Variants of a minibinder against a bacterial tetratricopeptide repeat-containing protein

The starting design was a helical minibinder of 91 residues that lay against the helices of a bacterial tetratricopeptide repeat-containing protein, touching it with helix 3, helix 4 and the loop between them. All structures and binding effects described here came from computation, not experiment.

Target sequence: MEKRLAMLENLTSSGKADAFAWYALALEYKSKGRIDDALQTFSTLRDKDPGYIPMYLMAGSMLVEAGREDEARTWLHDGIERASAAGNAHARDEMTALLESIA

Starting binder sequence: MVRLARRLRRLAREMRRRLRRGEMSDEDIEEAHEELKRAYEEIPETGSNAYYLVSAYFHAVEEAVKQSRSELDKMLKKLEKNIDEFLKELS

The predicted pose of the binder on its target:
Amino acid sequence: MEKRLAMLENLTSSGKADAFAWYALALEYKSKGRIDDALQTFSTLRDKDPGYIPMYLMAGSMLVEAGREDEARTWLHDGIERASAAGNAHARDEMTALLESIA
Amino acid sequence: MVRLARRLRRLAREMRRRLRRGEMSDEDIEEAHEELKRAYEEIPETGSNAYYLVSAYFHAVEEAVKQSRSELDKMLKKLEKNIDEFLKELS
Repeated sequence: MEKRLAMLENLTSSGKADAFAWYALALEYKSKGRIDDALQTFSTLRDKDPGYIPMYLMAGSMLVEAGREDEARTWLHDGIERASAAGNAHARDEMTALLESIA
Repeated sequence: MVRLARRLRRLAREMRRRLRRGEMSDEDIEEAHEELKRAYEEIPETGSNAYYLVSAYFHAVEEAVKQSRSELDKMLKKLEKNIDEFLKELS
């Protein structure tokens, strides 16, 4: 059993997890090829902290790699809006480049 | 154990410093990543929550190297913070 995943699942279900703990859990599911679990986890993070910019690029990137480009476009478009609103040009430009690569 | 964790922290700090100065090519980033990975792999699994947070944030750094280099500095900062917490547990 993967103890890191179990720890992250316990932490996020405890009510004490910050955005980064949820993000790390999503990455753990992604690394195991559990794309729908990762996406659900990213969606939960988005509900809790829609301004957590890193999740948009990572969710979009995961979906591109899985061939789910329409879903990826939605995540990347939302991320570009959030990064622009926050003045985060680096994240905006990175997501824009990925979005253009699947246009 | 402490020495291994301090080495990982030192490598992460050095990589951040070079990134913030614009001193790292893509090849430099890959080499630094491999160095970080070897340092991380030498740390024995302790089973504590602090260890697994370091482990999770190291893997977030790996994803940033592969997919979102604009976030690499932020992820390395988070890794350093969690290594500091791990070191407190060891003291």

Binder residues from Tyr52 to His59, on helix 3, covered the target's Lys3, Arg4, Met7 and Leu8. Binder Tyr57, Ala60, Met75 and Lys78 gathered around target Phe20, while binder Glu63 formed a salt bridge with target Lys30. The binder's loop was hydrogen bonded to target Glu94. Each variant was compared with the reference, meaning the best design up to that point.

Ala56Gly, in helix 3, made predicted binding much weaker. The alanine had rested against target Arg4 and Leu8, and the glycine variant could not be placed reliably on the target. Glycine removes the methyl group and makes a helix more flexible, so both packing and helix stability may have suffered.

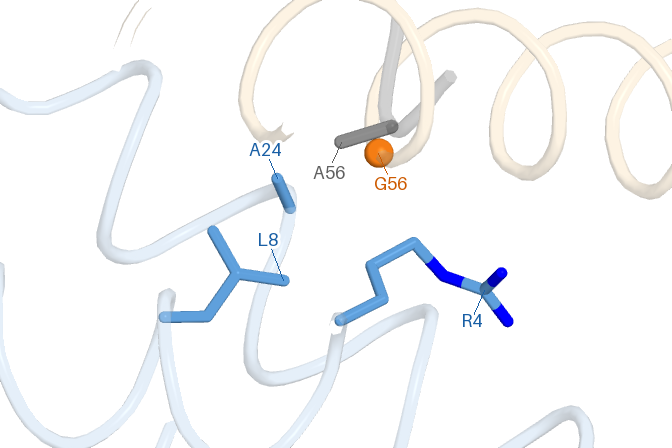
Ala56Gly is shown with the old side chain in gray, the new residue in orange, and target Arg4, Leu8 and Ala24 in blue. In every panel, a dashed line is a polar contact in that particular model; the text goes by what most predictions agree on, which may be fewer bonds.

With Asn49Trp, earlier in the same helix, computed binding went down sharply. The asparagine had only grazed target Met7, and no dependable bound arrangement emerged with tryptophan. A light contact does not guarantee spare room, and the bulky ring may have crowded the target's first helix.

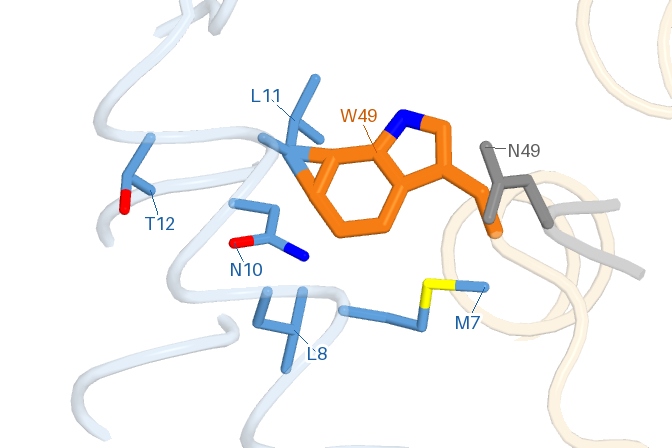
Asn49Trp is shown beside target Met7, Leu8, Asn10, Leu11 and Thr12.

The helix 3 swap Ser55Ala was computed to be highly unfavorable. Serine had made a hydrogen bond to target Arg4, and without it the binder's position became uncertain. Alanine suits a helix well and lacks only the hydroxyl, which suggests that this bond mattered.

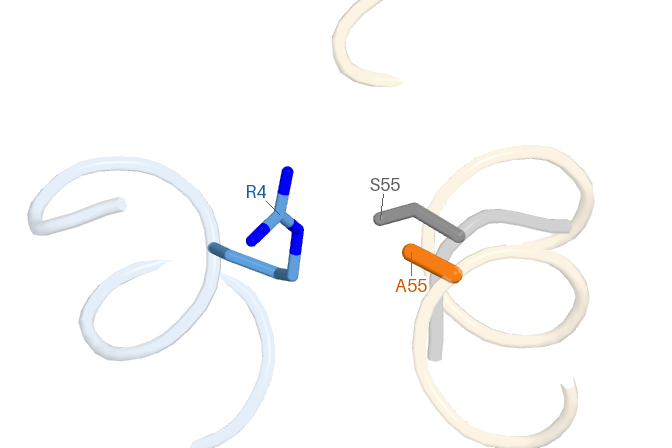
Ser55Ala is shown next to target Arg4.

Predicted binding was also far weaker with Glu63Val, further along helix 3. The glutamate had lain against target Leu27 while pairing with target Lys30, and the valine variant gave no trustworthy complex. Valine is short, uncharged and branched near the backbone, so it probably could not fill either role.

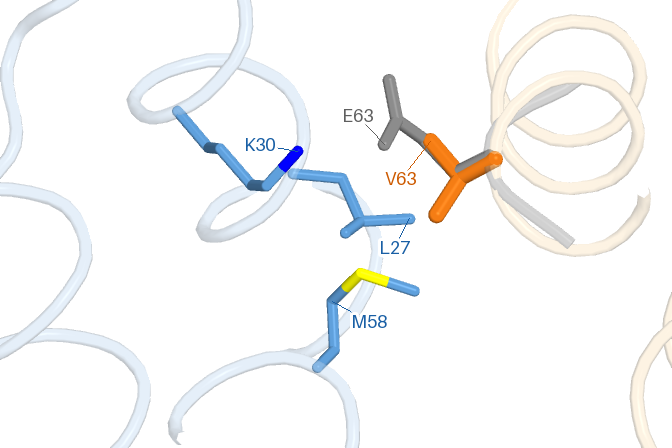
Glu63Val is overlaid on the earlier design's pose, with target Leu27, Lys30 and Met58.

Met75Tyr, in helix 4, left computed binding about level. Tyrosine kept the methionine's contacts with target Phe20, Tyr23 and Pro54 and added a hydrogen bond to the target's Tyr52. The site evidently had room for a ring, but the extra bond brought no clear benefit, and methionine stayed.

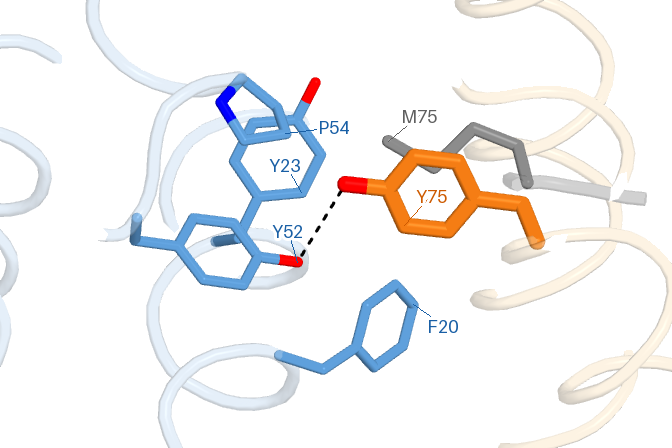
Met75Tyr is shown among target Phe20, Tyr23, Tyr52 and Pro54.

On the binder's helix 3, Tyr52Glu was computed to be roughly neutral. Like the tyrosine, glutamate lay along target Lys3, Arg4 and Met7, and it also hydrogen bonded to the backbone of Arg4. An acid beside two basic residues may have made up for the lost aromatic surface. The starting design remained the reference.

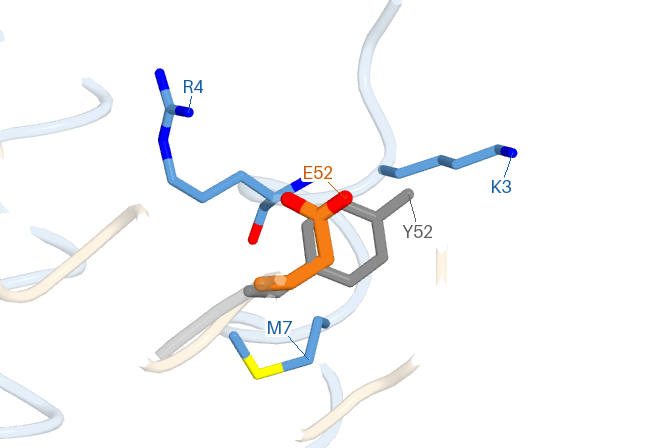
Tyr52Glu is shown with target Lys3, Arg4 and Met7.

Lys78Gln, in helix 4, made predicted binding stronger and was carried into the new reference. Both side chains touched target Phe20, so the contacts alone did not explain the gain. One possibility is that a neutral amide is easier than a charged amine to shield from water beside a hydrophobic ring.

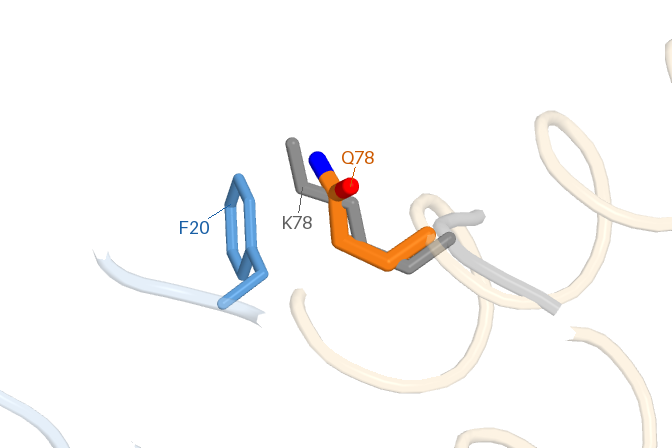
Lys78Gln is shown beside target Phe20.

Computed binding hardly moved with His59Lys in helix 3, and the swap was not kept. Lysine lay against target Arg4 as histidine had, but brought its positive charge close to the arginine's. Any repulsion was apparently small or offset.

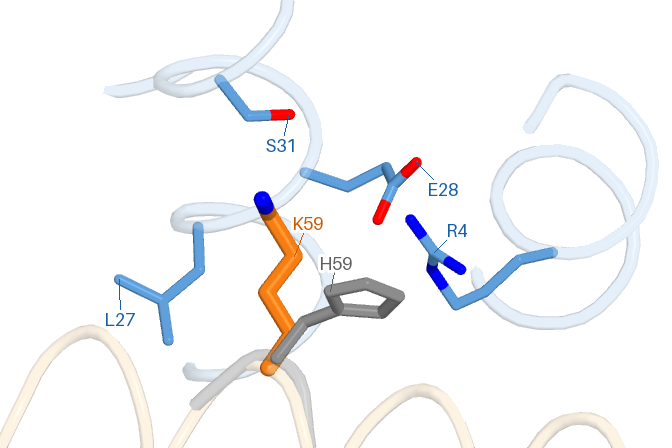
His59Lys is shown with target Arg4, Leu27, Glu28 and Ser31.

Gln67Tyr, at the end of helix 3, gave about the same predicted binding as the reference. Glutamine had touched target Met58 and hydrogen bonded to target Glu65, whereas tyrosine leaned on both and on target Lys30. Target Phe20 also gained a contact with binder Ala60 and lost one with binder Gln78. Broader packing may have compensated for the missing bond, and glutamine was retained.

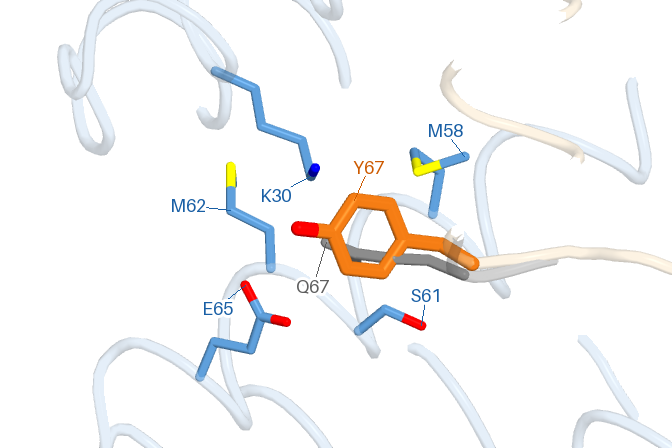
Gln67Tyr is shown among target Lys30, Met58, Ser61, Met62 and Glu65.

At the same position, Gln67Leu was computed to be unfavorable. Leucine touched target Met58 and Ser61 but no longer engaged Glu65, while binder Ser68 traded its contact with target Leu57 for a hydrogen bond to target Glu94. Glutamine and tyrosine both reached Glu65 and both have polar tips, which may suit this partly polar patch better than a hydrocarbon does.

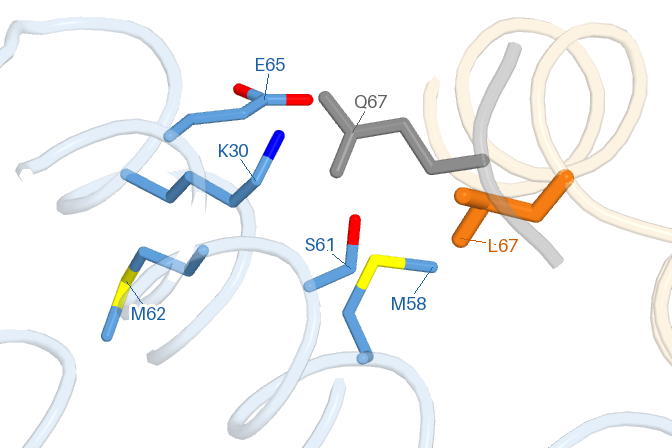
Gln67Leu is shown among target Lys30, Met58, Ser61, Met62 and Glu65.

Glu63Asp sent computed binding steeply down. Where glutamate had spanned target Leu27 and Lys30, the aspartate variant had no reliable placement. The charge was preserved, so charge alone seemed insufficient. Taken with the valine result, this pointed to a need for glutamate's reach, although both replacements are also poorer helix formers.

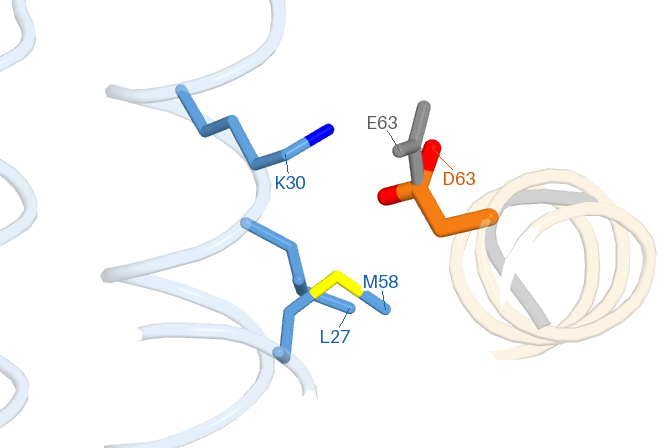
Glu63Asp is overlaid on the earlier design's pose, with target Leu27, Lys30 and Met58.

With Lys74Thr in helix 4, computed binding went up, and the reference now carried both Thr74 and Gln78. Lysine had only brushed target Pro54, threonine made no lasting contact with the target, and binder Gln78 lost touch with target Phe20. These contacts did not account for the improvement, though removing a positive charge from the interface rim may have helped.

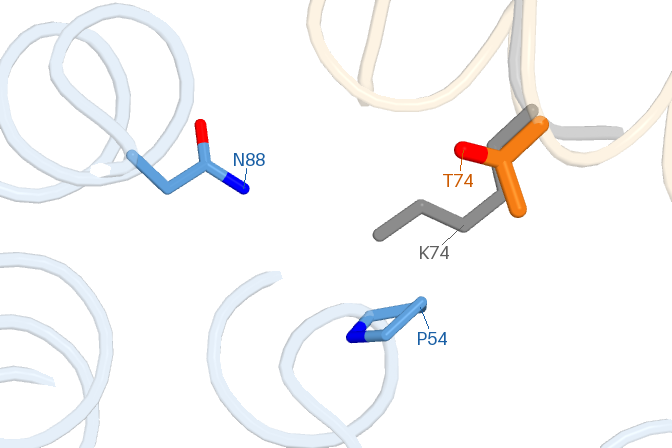
Lys74Thr is shown with target Pro54 and Asn88.

His59Lys, tried on this reference, left predicted binding essentially unchanged. Here histidine had a hydrogen bond to target Arg4. Lysine lost that bond but stayed against the arginine, and binder Gln78 regained its contact with target Phe20. The swap was not adopted.

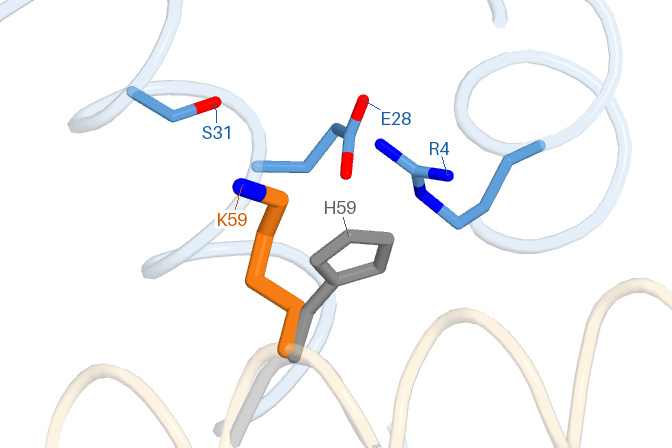
His59Lys is shown with target Arg4, Glu28 and Ser31.

Predicted binding became much weaker with Tyr52Ala. Tyrosine had covered target Lys3, Arg4 and Met7, but alanine reached only Met7. Binder His59 also let go of target Arg4, and binder Met75 left target Pro54. New contacts appeared, with binder Tyr57 hydrogen bonding to the backbone of target Phe20 and Ala21 and binder Thr74 touching Phe20, suggesting that the binder had shifted. Since glutamate had been tolerated earlier, position 52 seemed to need enough length to reach Lys3 and Arg4, with or without a ring.

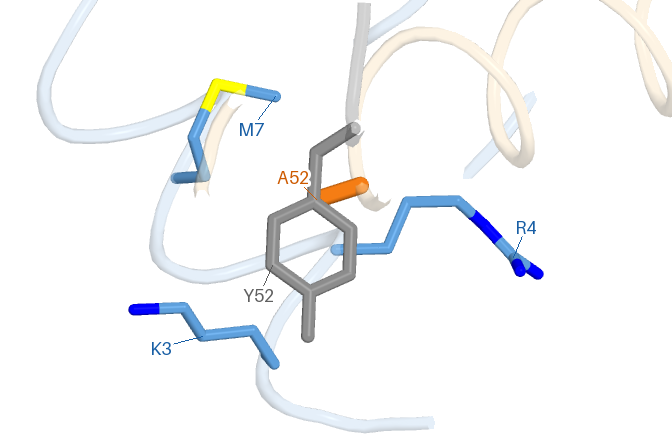
Tyr52Ala is shown with target Lys3, Arg4 and Met7.

Tyr57Ala, in the middle of helix 3, was computed to be highly favorable, and the variant became the reference. Alanine still touched target Phe20, as tyrosine had, and binder Gln78 came back into contact with that ring. The tyrosine had probably been too bulky, with the methyl group letting Phe20 settle more comfortably against helices 3 and 4.

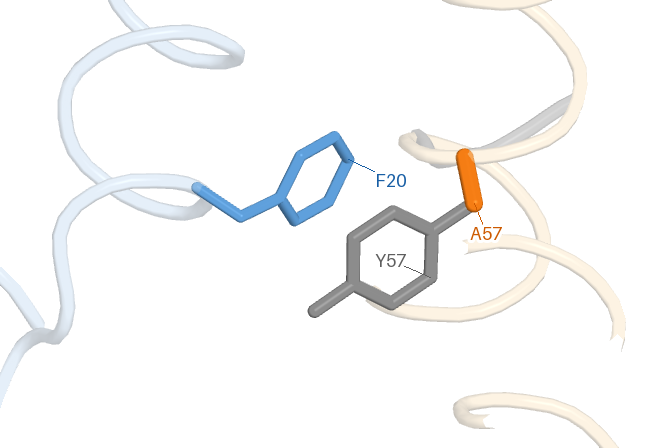
Tyr57Ala is shown beside target Phe20.

On the Ala57 reference, His59Lys made no appreciable difference to computed binding. Lysine again kept contact with target Arg4 without histidine's hydrogen bond, and binder Gln67 gained a hydrogen bond to target Lys30. Histidine stayed, although its bond appeared dispensable.

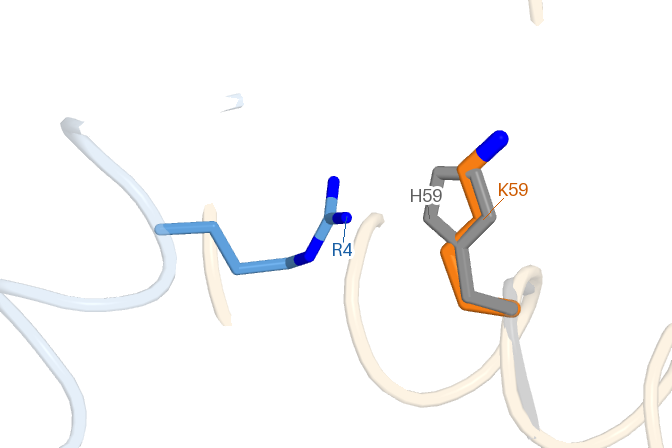
His59Lys is shown next to target Arg4.

The best design overall combined Tyr57Ala, Lys74Thr and Lys78Gln. Its predicted binding was much stronger than that of the starting design, and its interface was modelled with confidence.

Final binder sequence: MVRLARRLRRLAREMRRRLRRGEMSDEDIEEAHEELKRAYEEIPETGSNAYYLVSAAFHAVEEAVKQSRSELDTMLKQLEKNIDEFLKELS

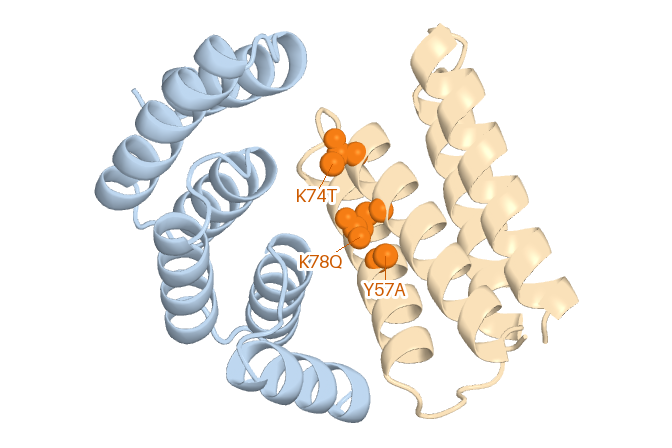
The final complex is shown with the target in pale blue, the binder in pale orange, and the side chains changed by Tyr57Ala, Lys74Thr and Lys78Gln as orange spheres.

Taken together, the predictions favored an interface carried mainly by the binder's helix 3. Around target Arg4, they favored a long side chain such as tyrosine or glutamate at binder position 52, serine's hydroxyl at 55 and alanine at 56, with either histidine or lysine at 59. Around target Phe20, they favored a small alanine at binder position 57 and neutral glutamine at 78, with methionine or tyrosine at 75 and threonine nearby at 74. Target Leu27 and Lys30 were best served by glutamate at binder position 63, and target Met58 and Glu65 by a long, polar-tipped residue at 67. On the binder, the predictions argued against large rings at 49 and 57, lysine at 74 and 78, leucine at 67, and cutting back to alanine at 52 or 55, to glycine at 56, or to valine or aspartate at 63.